Researcher: The target is a bacterial DUF5675 domain-containing protein: MKLEVTRTNADDKSTLGTMTIEGHRQCFTLEDQFRKKKVKGQTRIPAGTYDVKLRTEGGFHKRYGKRFPDMHKGMLELQDVPGFKYILIHCGNDHEDTAGCILVGSSEYHDSERGYVLRSSADAYKRFYPKPTAVLESGGKVTIIITDIPGEVAVDDNQSPDKKAT

The starting design is a 71-residue minibinder: QRFDFRNLDELLDFLREFRRRALRRGEFEEARNFLRELSRYIRNNYAGESRSAFLDVIEDRENQFEQLIEE

The predicted pose of the binder on its target:
């Protein structure tokens, strides 16, 4: 099963995107801002392809077991993320609710102090979560592909401004 | 009281400034430990739906700092 997060907008606080499962739109996503050099708690993960597994330990697992008792089987965790640990997909509203994890929501808006903000995060989470989880529990594989905004990394993809401009 | 939050918005405002300060100072273990104490305080001094809502957001922040400590 293939999940895709397509980053669509970013500002100095957050990165807005959309999630699809097998090409079918599920929800909006929110991540931290882009940074060329990681700042702990304030940097989105690198774009790329990651395996997804169920994490059945830790504080999120215990809390989501209580919060979603009829649904919860474990946290969806991205594997082998360079420079990050315990990258989950979970509920949240703005960039202060993540330290690299991917947040989900049913709608979005922009706020002058908070940047991009998600609404109805729990509803979006409950809607998408069972699909990859059913595959994982059946012994199937789940992957997530995270794609940058076209041209967003022009300054850092043009990181070789030395190659282009200097 | 030291941690007298009238509603969830007051708690969220406090946690926002607390997180910003902790991130700026790189005080991840100190922040995690403080949030554990705050969770215990809320658990012992609040009741009903307010206690549950407050613990949810506090423990989410605690988990962020636990992640950052282990990175």
């Amino acid at each position: 099963m293939k999940l895709e997060v397509t980053r669509t907008n970013a500002d100095d606080k957050s990165t807005l995107g959309t999630m699809t499962i097998e090409g079918h739109r599920q929800c909006f996503t929110l991540e931290d801002q882009f940074r060329k050099k990681k700042v702990k708690g304030q940097t989105r993960i690198p774009a790329g392809t990651y395996d997804v597994k169920l994490r059945t330990e830790g504080g999120f697992h215990k809390r989501y077991g209580k919060r979603f008792p009829d649904m919860h089987k474990g946290m969806l965790e991205l594997q082998d993320v360079p420079g990050f640990k315990y990258i989950l997909i979970h509920c949240g509203n703005d960039h202060e609710d993540t330290a690299g994890c991917i947040l989900v929501g049913s709608s979005e808006y922009h706020d002058s102090e908070r940047g991009y903000v998600l609404r109805s995060s729990a509803d979006a989470y409950k809607r998408f979560y069972p699909k990859p989880t059913a595959v994982l529990e059946s012994g199937g594989k789940v992957t997530i592909i995270i794609t940058d905004i076209p041209g967003e990394v022009a300054v850092d993809d043009n990181q070789s401004p030395d190659k282009k401009a200097t | 009281q030291r941690f007298d939050f009238r509603n969830l918005d007051e708690l969220l405002d406090f946690l926002r400034e607390f997180r910003r300060r902790a991130l700026r100072r790189g005080e991840f273990e100190e922040a995690r430990n403080f949030l554990r104490e705050l969770s215990r305080y809320i658990r012992n001094n609040y009741a009903g739906e307010s206690r549950s809502a407050f613990l949810d957001v506090i423990e989410d922040r605690e988990n962020q700092f636990e992640q950052l400590i282990e990175e």

Modeller: All structures and binding outcomes here are computed, not measured.

Researcher: Compared with the starting design, does L23Q improve binding?

Modeller: No, predicted binding declines sharply. Leu23, in the binder's first helix, rests against target Gln42, and with glutamine the complex has no reliable pose. A polar amide may be a poor substitute for that nonpolar contact. The starting design remains the incumbent, the best so far.

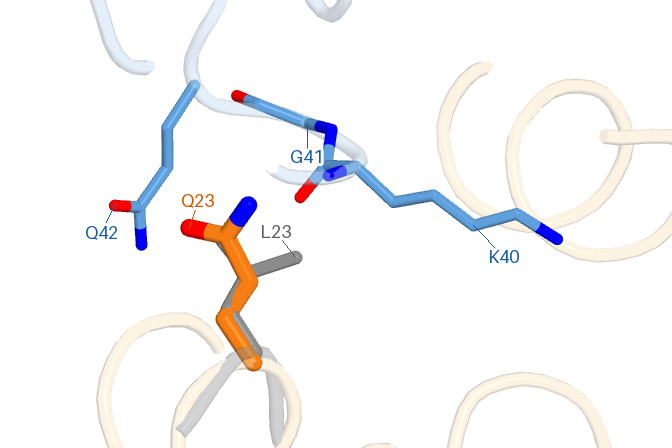
L23Q laid onto the earlier pose, with the old side chain gray, the new one orange and target Lys40, Gly41 and Gln42 blue. Throughout, dashed lines are the polar contacts of just the one model drawn; the discussion ignores those that don't recur across predictions.

Researcher: Evaluate the effect of R16I on affinity.

Modeller: Predicted affinity decreases. Binder Arg16, also in the first helix, forms a salt bridge with target Glu96, though it lies near the like-charged target Arg114. The isoleucine variant cannot be placed confidently, suggesting that the attraction outweighs the repulsion.

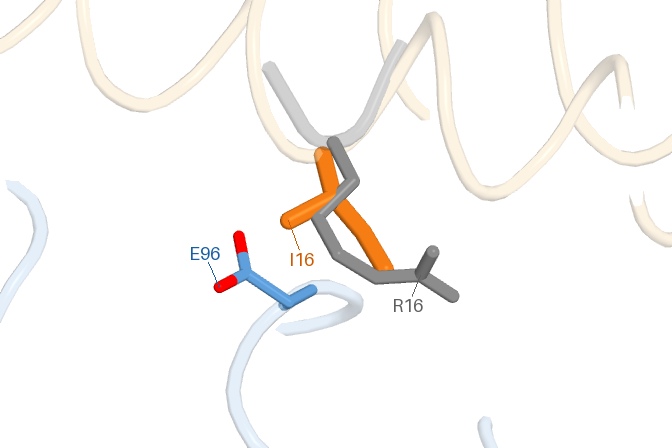
R16I beside target Glu96.

Researcher: True or false: R16H+R61M changes binding very little.

Modeller: False; modelled binding deteriorates greatly, with no dependable pose. Binder Arg16 and third-helix Arg61 pair with target Glu96 and Asp97, respectively. Mostly neutral histidine and uncharged methionine probably leave that acidic patch poorly matched, though their effects cannot be separated.

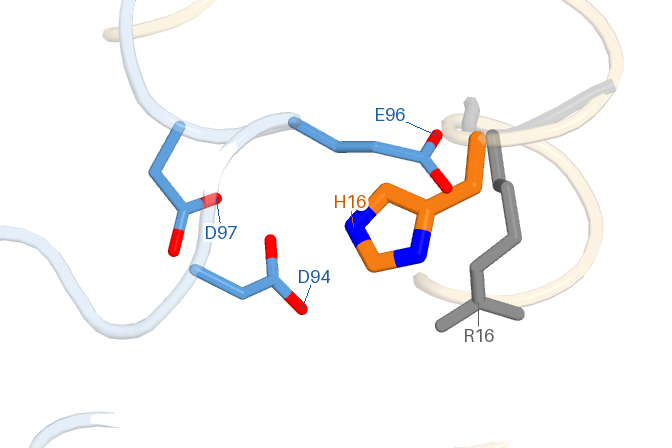
R16H with target Asp94, Glu96 and Asp97.

Researcher: Does E70D+E71A bind better than the incumbent?

Modeller: No, predicted binding falls steeply and the pose becomes uncertain. At the binder's C-terminal end, Glu70 hydrogen-bonds to target Tyr86, while Glu71 forms a salt bridge with target Lys38 and bonds to the backbone of target Lys85. Aspartate has less reach and alanine has no side-chain carboxylate, so this end plausibly loses its anchor.

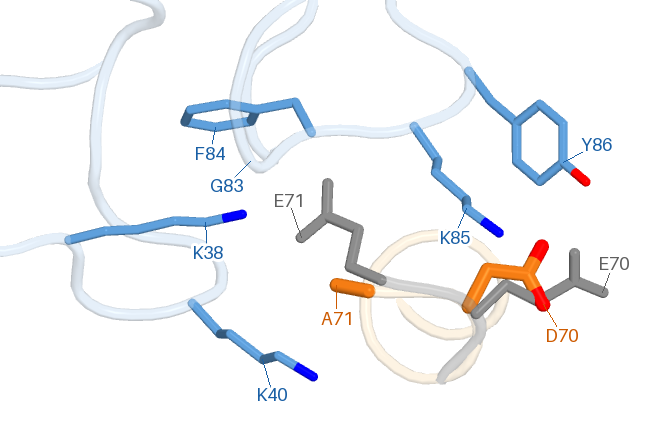
E70D+E71A laid onto the earlier pose, near target Lys38, Lys40, Lys85 and Tyr86.

Researcher: What does F28Y+I69A do to affinity?

Modeller: Predicted affinity increases, making this the incumbent. In the binder's second helix, Tyr28 lies against target Lys40 as phenylalanine did; third-helix position 69 has no steady contact either way. Binder Asp56 and Asp60 gain packing against target Arg63, and binder Asn63 bonds to the backbone of target Gly59, while binder Gln64 and Gln67 lose some contacts. The helix may settle differently, but neither mutation can claim the credit alone.

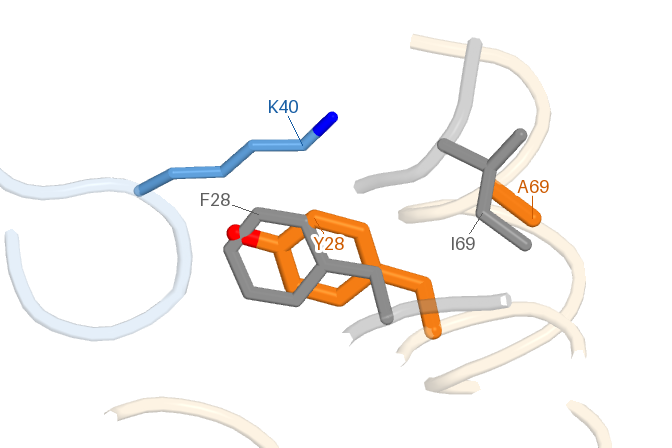
F28Y+I69A with target Lys40.

Researcher: True or false: Y28H+D56Q makes little difference to binding.

Modeller: False; predicted binding deteriorates severely. Binder His28 still meets target Lys40, but binder Asp56 had a salt bridge, packing and a backbone hydrogen bond with target Arg63, whereas Gln56 only grazes target Arg67. The contacts just gained by binder Asp60 and Asn63 also vanish. A looser hold around target Arg63 is a plausible cause, though the histidine may contribute.

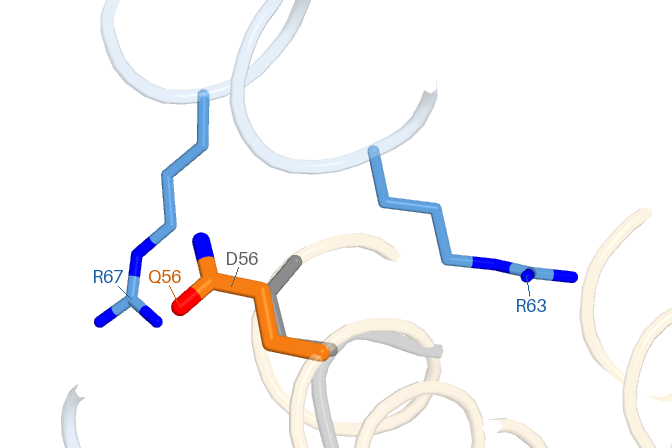
D56Q with target Arg63 and Arg67.

Researcher: Does N33D improve on the incumbent?

Modeller: No, computed binding declines. Neither residue at this second-helix position touches the target consistently, yet binder Asp56 loses its backbone bond to target Arg63, and binder Asp60 its packing there. The contacts do not explain how that effect travels.

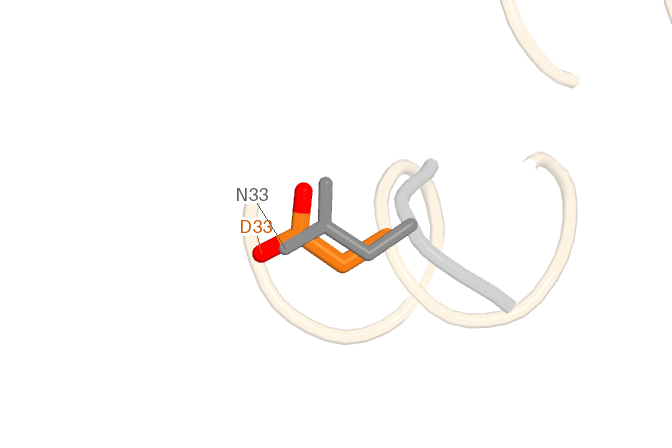
N33D, with no target residue close enough to draw.

Researcher: Evaluate L23W+E71Y for its effect on affinity.

Modeller: Predicted affinity decreases greatly, and no trustworthy pose emerges. Tryptophan may be too bulky where binder Leu23 meets target Gln42, and tyrosine cannot reproduce the salt bridge from binder Glu71 to target Lys38. Either or both could be responsible.

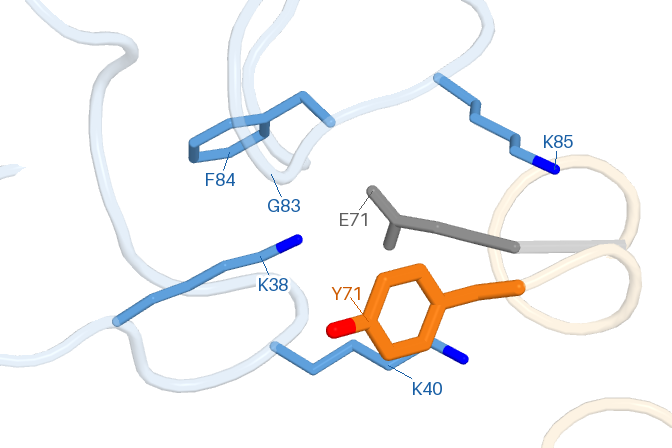
E71Y laid onto the earlier pose, near target Lys38, Lys40, Phe84 and Lys85.

Researcher: True or false: D60E+R61N leaves binding much the same.

Modeller: False; modelled binding deteriorates sharply, leaving the placement unresolved. These third-helix neighbours match opposite charges: binder Asp60 with target Arg63, and binder Arg61 with target Asp97. Glutamate keeps its charge but extends further, while asparagine is neutral, so both pairings may suffer.

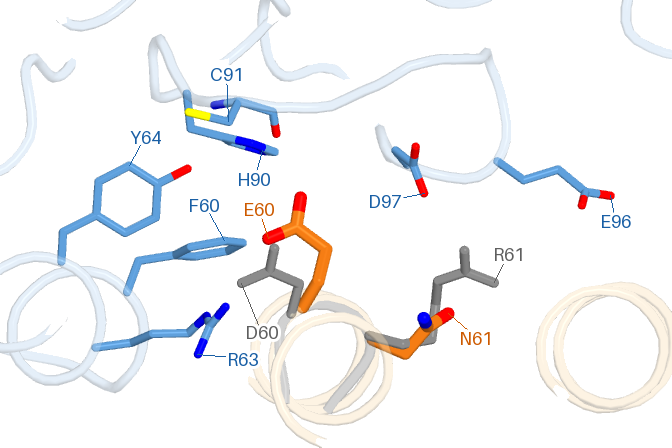
D60E+R61N laid onto the earlier pose, near target Phe60, Arg63, Glu96 and Asp97.

Researcher: Is binding improved with N63D?

Modeller: Yes, predicted binding improves, and this becomes the incumbent. Binder Asn63, in the third helix, sat against target Gly59 and Phe60 and bonded to the glycine's backbone. Aspartate keeps the packing and trades that bond for a salt bridge with target Arg63. Adding charge at nearly the same size appears to outweigh the losses, which include binder Arg20's bridge to target Glu96 and binder Asp56's packing against target Arg63.

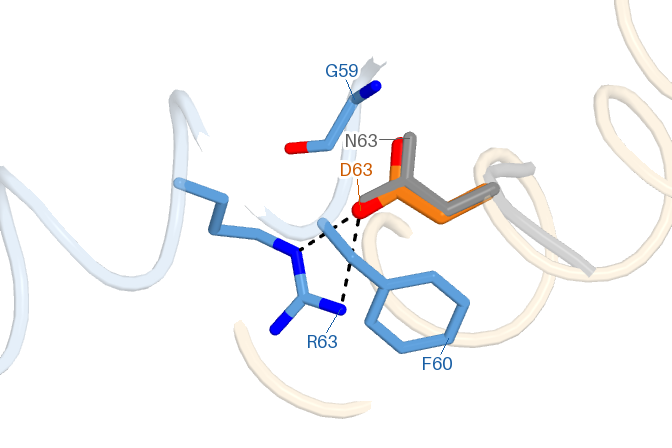
N63D with target Gly59, Phe60 and Arg63.

Researcher: How does E66H+Q67L affect affinity?

Modeller: Expected affinity decreases. In the third helix, binder Glu66 hydrogen-bonds to the backbone of target Gly59, whereas histidine makes no lasting contact. Binder Leu67 keeps glutamine's packing against target Phe60 and Tyr86 but loses its bond to the tyrosine's backbone. The missing hydrogen bonds may explain the decline.

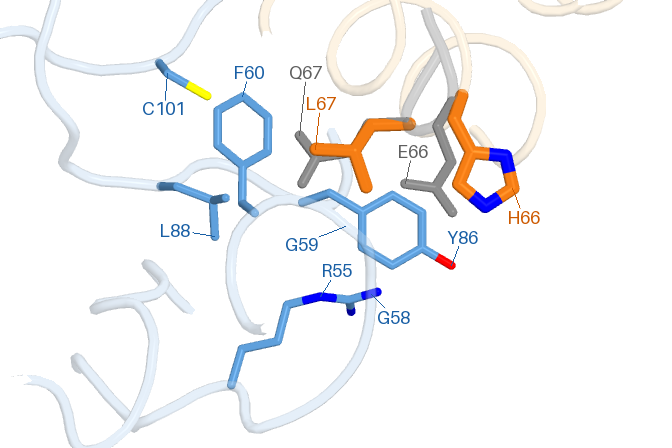
E66H+Q67L with target Gly58, Gly59, Phe60 and Tyr86.

Researcher: True or false: Q67L+E70L changes binding very little.

Modeller: False; predicted binding improves, and both mutations join the incumbent. Binder Leu67 now reaches target Leu88 as well as Phe60 and Tyr86, while binder Leu70 lies against target Tyr86 as glutamate did. Binder Gln64 also regains contacts with target Asp97 and Thr98. Leucines plausibly suit this aromatic, nonpolar patch. That casts suspicion on E66H in the previous step, though neither step isolates Q67L.

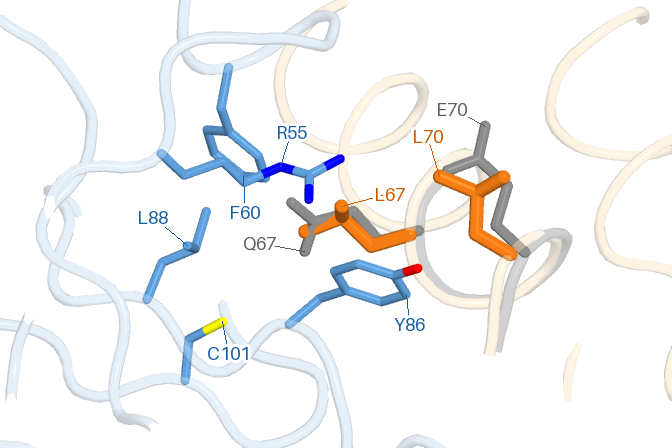
Q67L+E70L with target Phe60, Tyr86 and Leu88.

Researcher: Compared with the incumbent, does R61L bind better?

Modeller: No, modelled binding declines. Binder Arg61 forms a salt bridge with target Asp97 and bonds to the backbone of target Glu96. Leucine, shorter and uncharged, makes no stable contact. Salt bridges rearrange elsewhere, apparently without making up the loss.

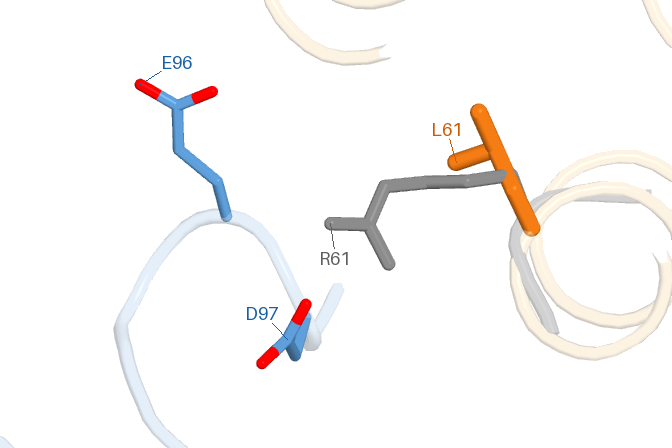
R61L with target Glu96 and Asp97.

Researcher: Evaluate the effect of R19E+L23Y.

Modeller: Predicted affinity decreases. From the first helix, binder Arg19 hydrogen-bonds to the backbones of target Gly41, Glu96 and Thr98. Glutamate cannot donate those bonds and loses steady contact. Binder Tyr23 meets target Gly41, where leucine met Gln42. Losing the arginine's network is a likely cause, but this step changes both positions.

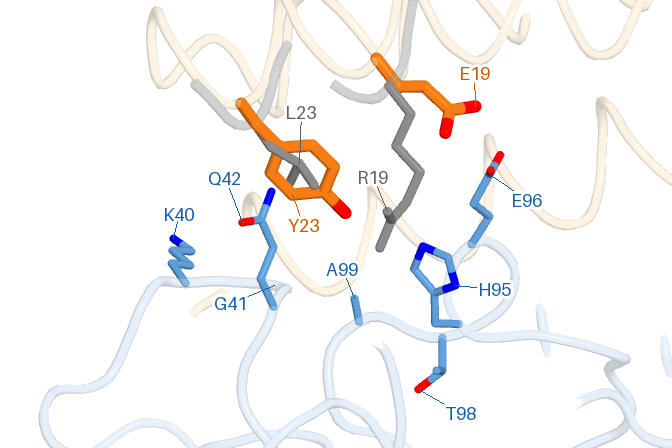
R19E+L23Y with target Gly41, Gln42, Glu96 and Thr98.

Researcher: True or false: N44R has little effect on binding.

Modeller: True; predicted binding is about the same, so the incumbent stays. Neither asparagine nor arginine at this position in the binder's second helix has a persistent target contact, which fits the result.

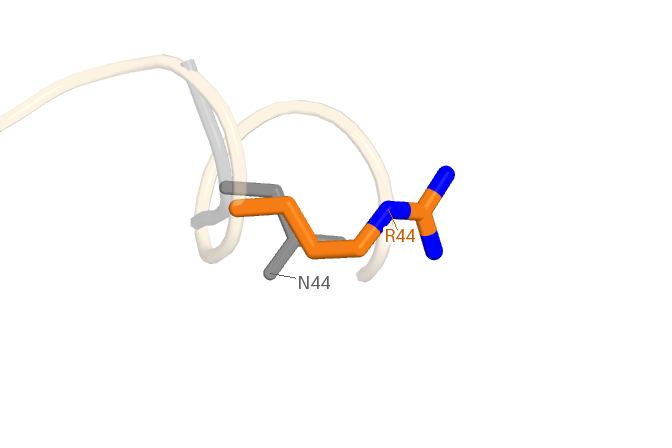
N44R, with no target residue near enough to show.

Researcher: Does D60F+Q64E improve binding?

Modeller: No, computed binding declines. Binder position 60 gives up its salt bridge with target Arg63 for packing against target Phe60, Arg63, His90 and Asp97. Binder Gln64, a helical turn along, bonded to the backbones of target Glu96 and Asp97, which glutamate only brushes. Replacing a hydrogen-bond donor with a negative charge beside these acids is probably costly.

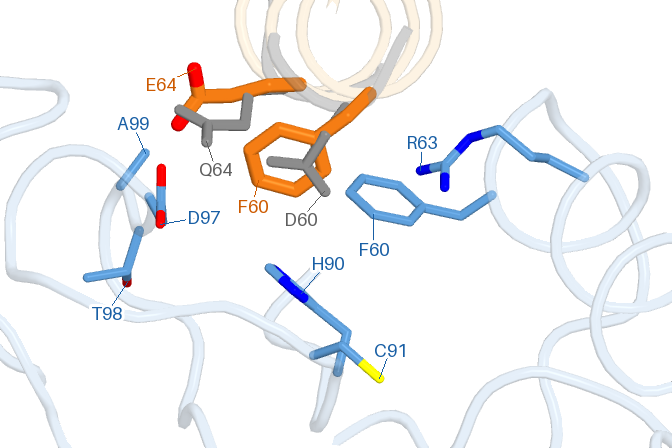
D60F+Q64E with target Phe60, Arg63, His90, Asp97 and Thr98.

Researcher: What is the effect of R19S on affinity?

Modeller: Predicted affinity decreases greatly. Binder Ser19 scarcely reaches target Glu96, arginine's backbone bonds disappear, and binder Gln64 loses contacts with target Glu96 and Thr98. This single mutation supports a need for a long hydrogen-bond donor here. The contacts do not explain why R19E+L23Y suffers less.

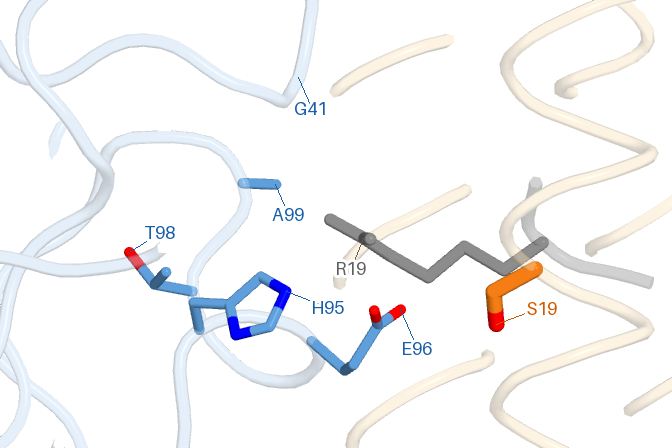
R19S with target Gly41, Glu96 and Thr98.

Researcher: True or false: R2N+D60F changes binding very little.

Modeller: True; modelled binding is on a par, and the incumbent is kept. Binder position 2, in a loop, has no steady contact before or after. At binder position 60, phenylalanine loses the salt bridge to target Arg63, but removes a like charge near target Asp97 and settles against target Phe60, His90 and Asp97. That looks like an even trade, pointing to Q64E as the liability in D60F+Q64E.

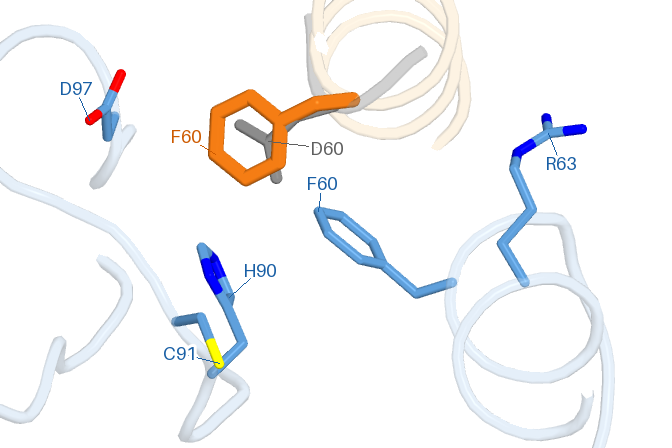
D60F with target Phe60, Arg63, His90 and Asp97.

Researcher: Does E59S+Q64E bind better than the incumbent?

Modeller: No, predicted binding declines steeply. In the third helix, binder Ser59 contacts target Arg63, which glutamate only skimmed. Binder Glu64 shifts to target Ala99, abandoning glutamine's bonds to the backbones of target Glu96 and Asp97. Both steps containing Q64E fare poorly, which implicates it, though E59S may add to the damage.

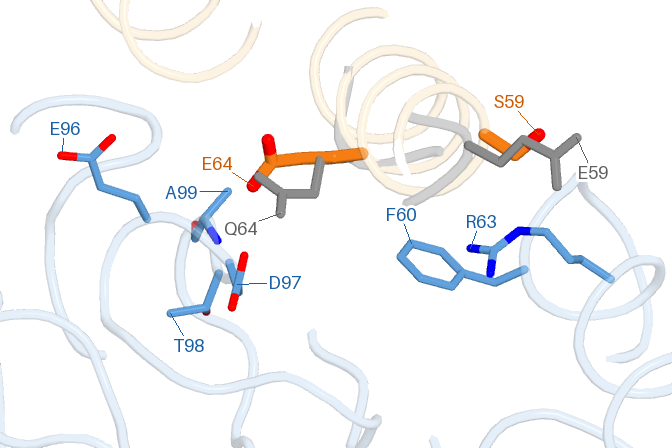
E59S+Q64E with target Arg63, Glu96, Asp97 and Ala99.

Researcher: Which design is best overall?

Modeller: The one carrying F28Y+N63D+Q67L+I69A+E70L, which has a confidently modelled interface and is predicted to bind far better than the start: QRFDFRNLDELLDFLREFRRRALRRGEYEEARNFLRELSRYIRNNYAGESRSAFLDVIEDREDQFELLALE

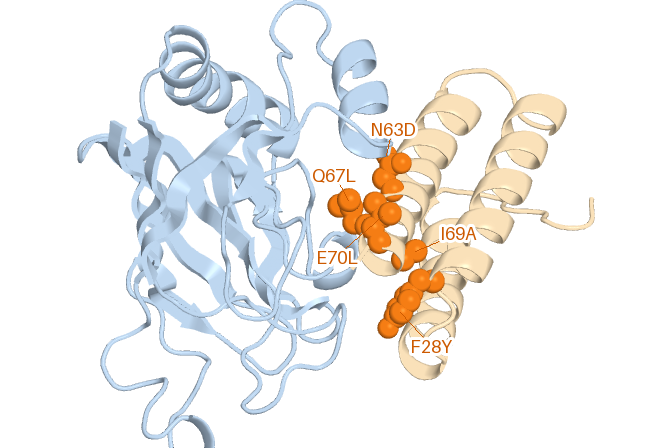
The final complex, with the target pale blue, the binder pale orange and side chains that differ from the start as orange spheres.

Researcher: What does this target want from a binder?

Modeller: Around target Glu96 and Asp97, the predictions favor positive charge and hydrogen-bond donors: arginines at binder positions 16, 19 and 61, and glutamine at 64. Binder Arg19 and Gln64 bond to the target's backbone, so reach and donor chemistry seem to matter alongside charge.

Near target Arg63 and Gly59, they favor acids, particularly binder Asp63 and probably Glu66. Binder position 60 appears to accept either aspartate or phenylalanine. The target's Phe60, Tyr86 and Leu88 patch suits nonpolar side chains, with leucines at binder positions 67 and 70 favored as a pair.

Along the target loop bearing Lys38, Lys40 and Gln42, the favored binder has Leu23, Tyr28 and Leu68 for packing and Glu71 for a salt bridge. Tyr28 is supported only together with Ala69, and Leu68 only by its contacts.

The predictions argue against removing the binder's arginines at 16, 19 or 61, putting glutamine at 23 or, on the evidence of paired mutations, making 64 acidic or 71 neutral. Even positions without target contacts need care, since aspartate at binder position 33 lowers predicted affinity.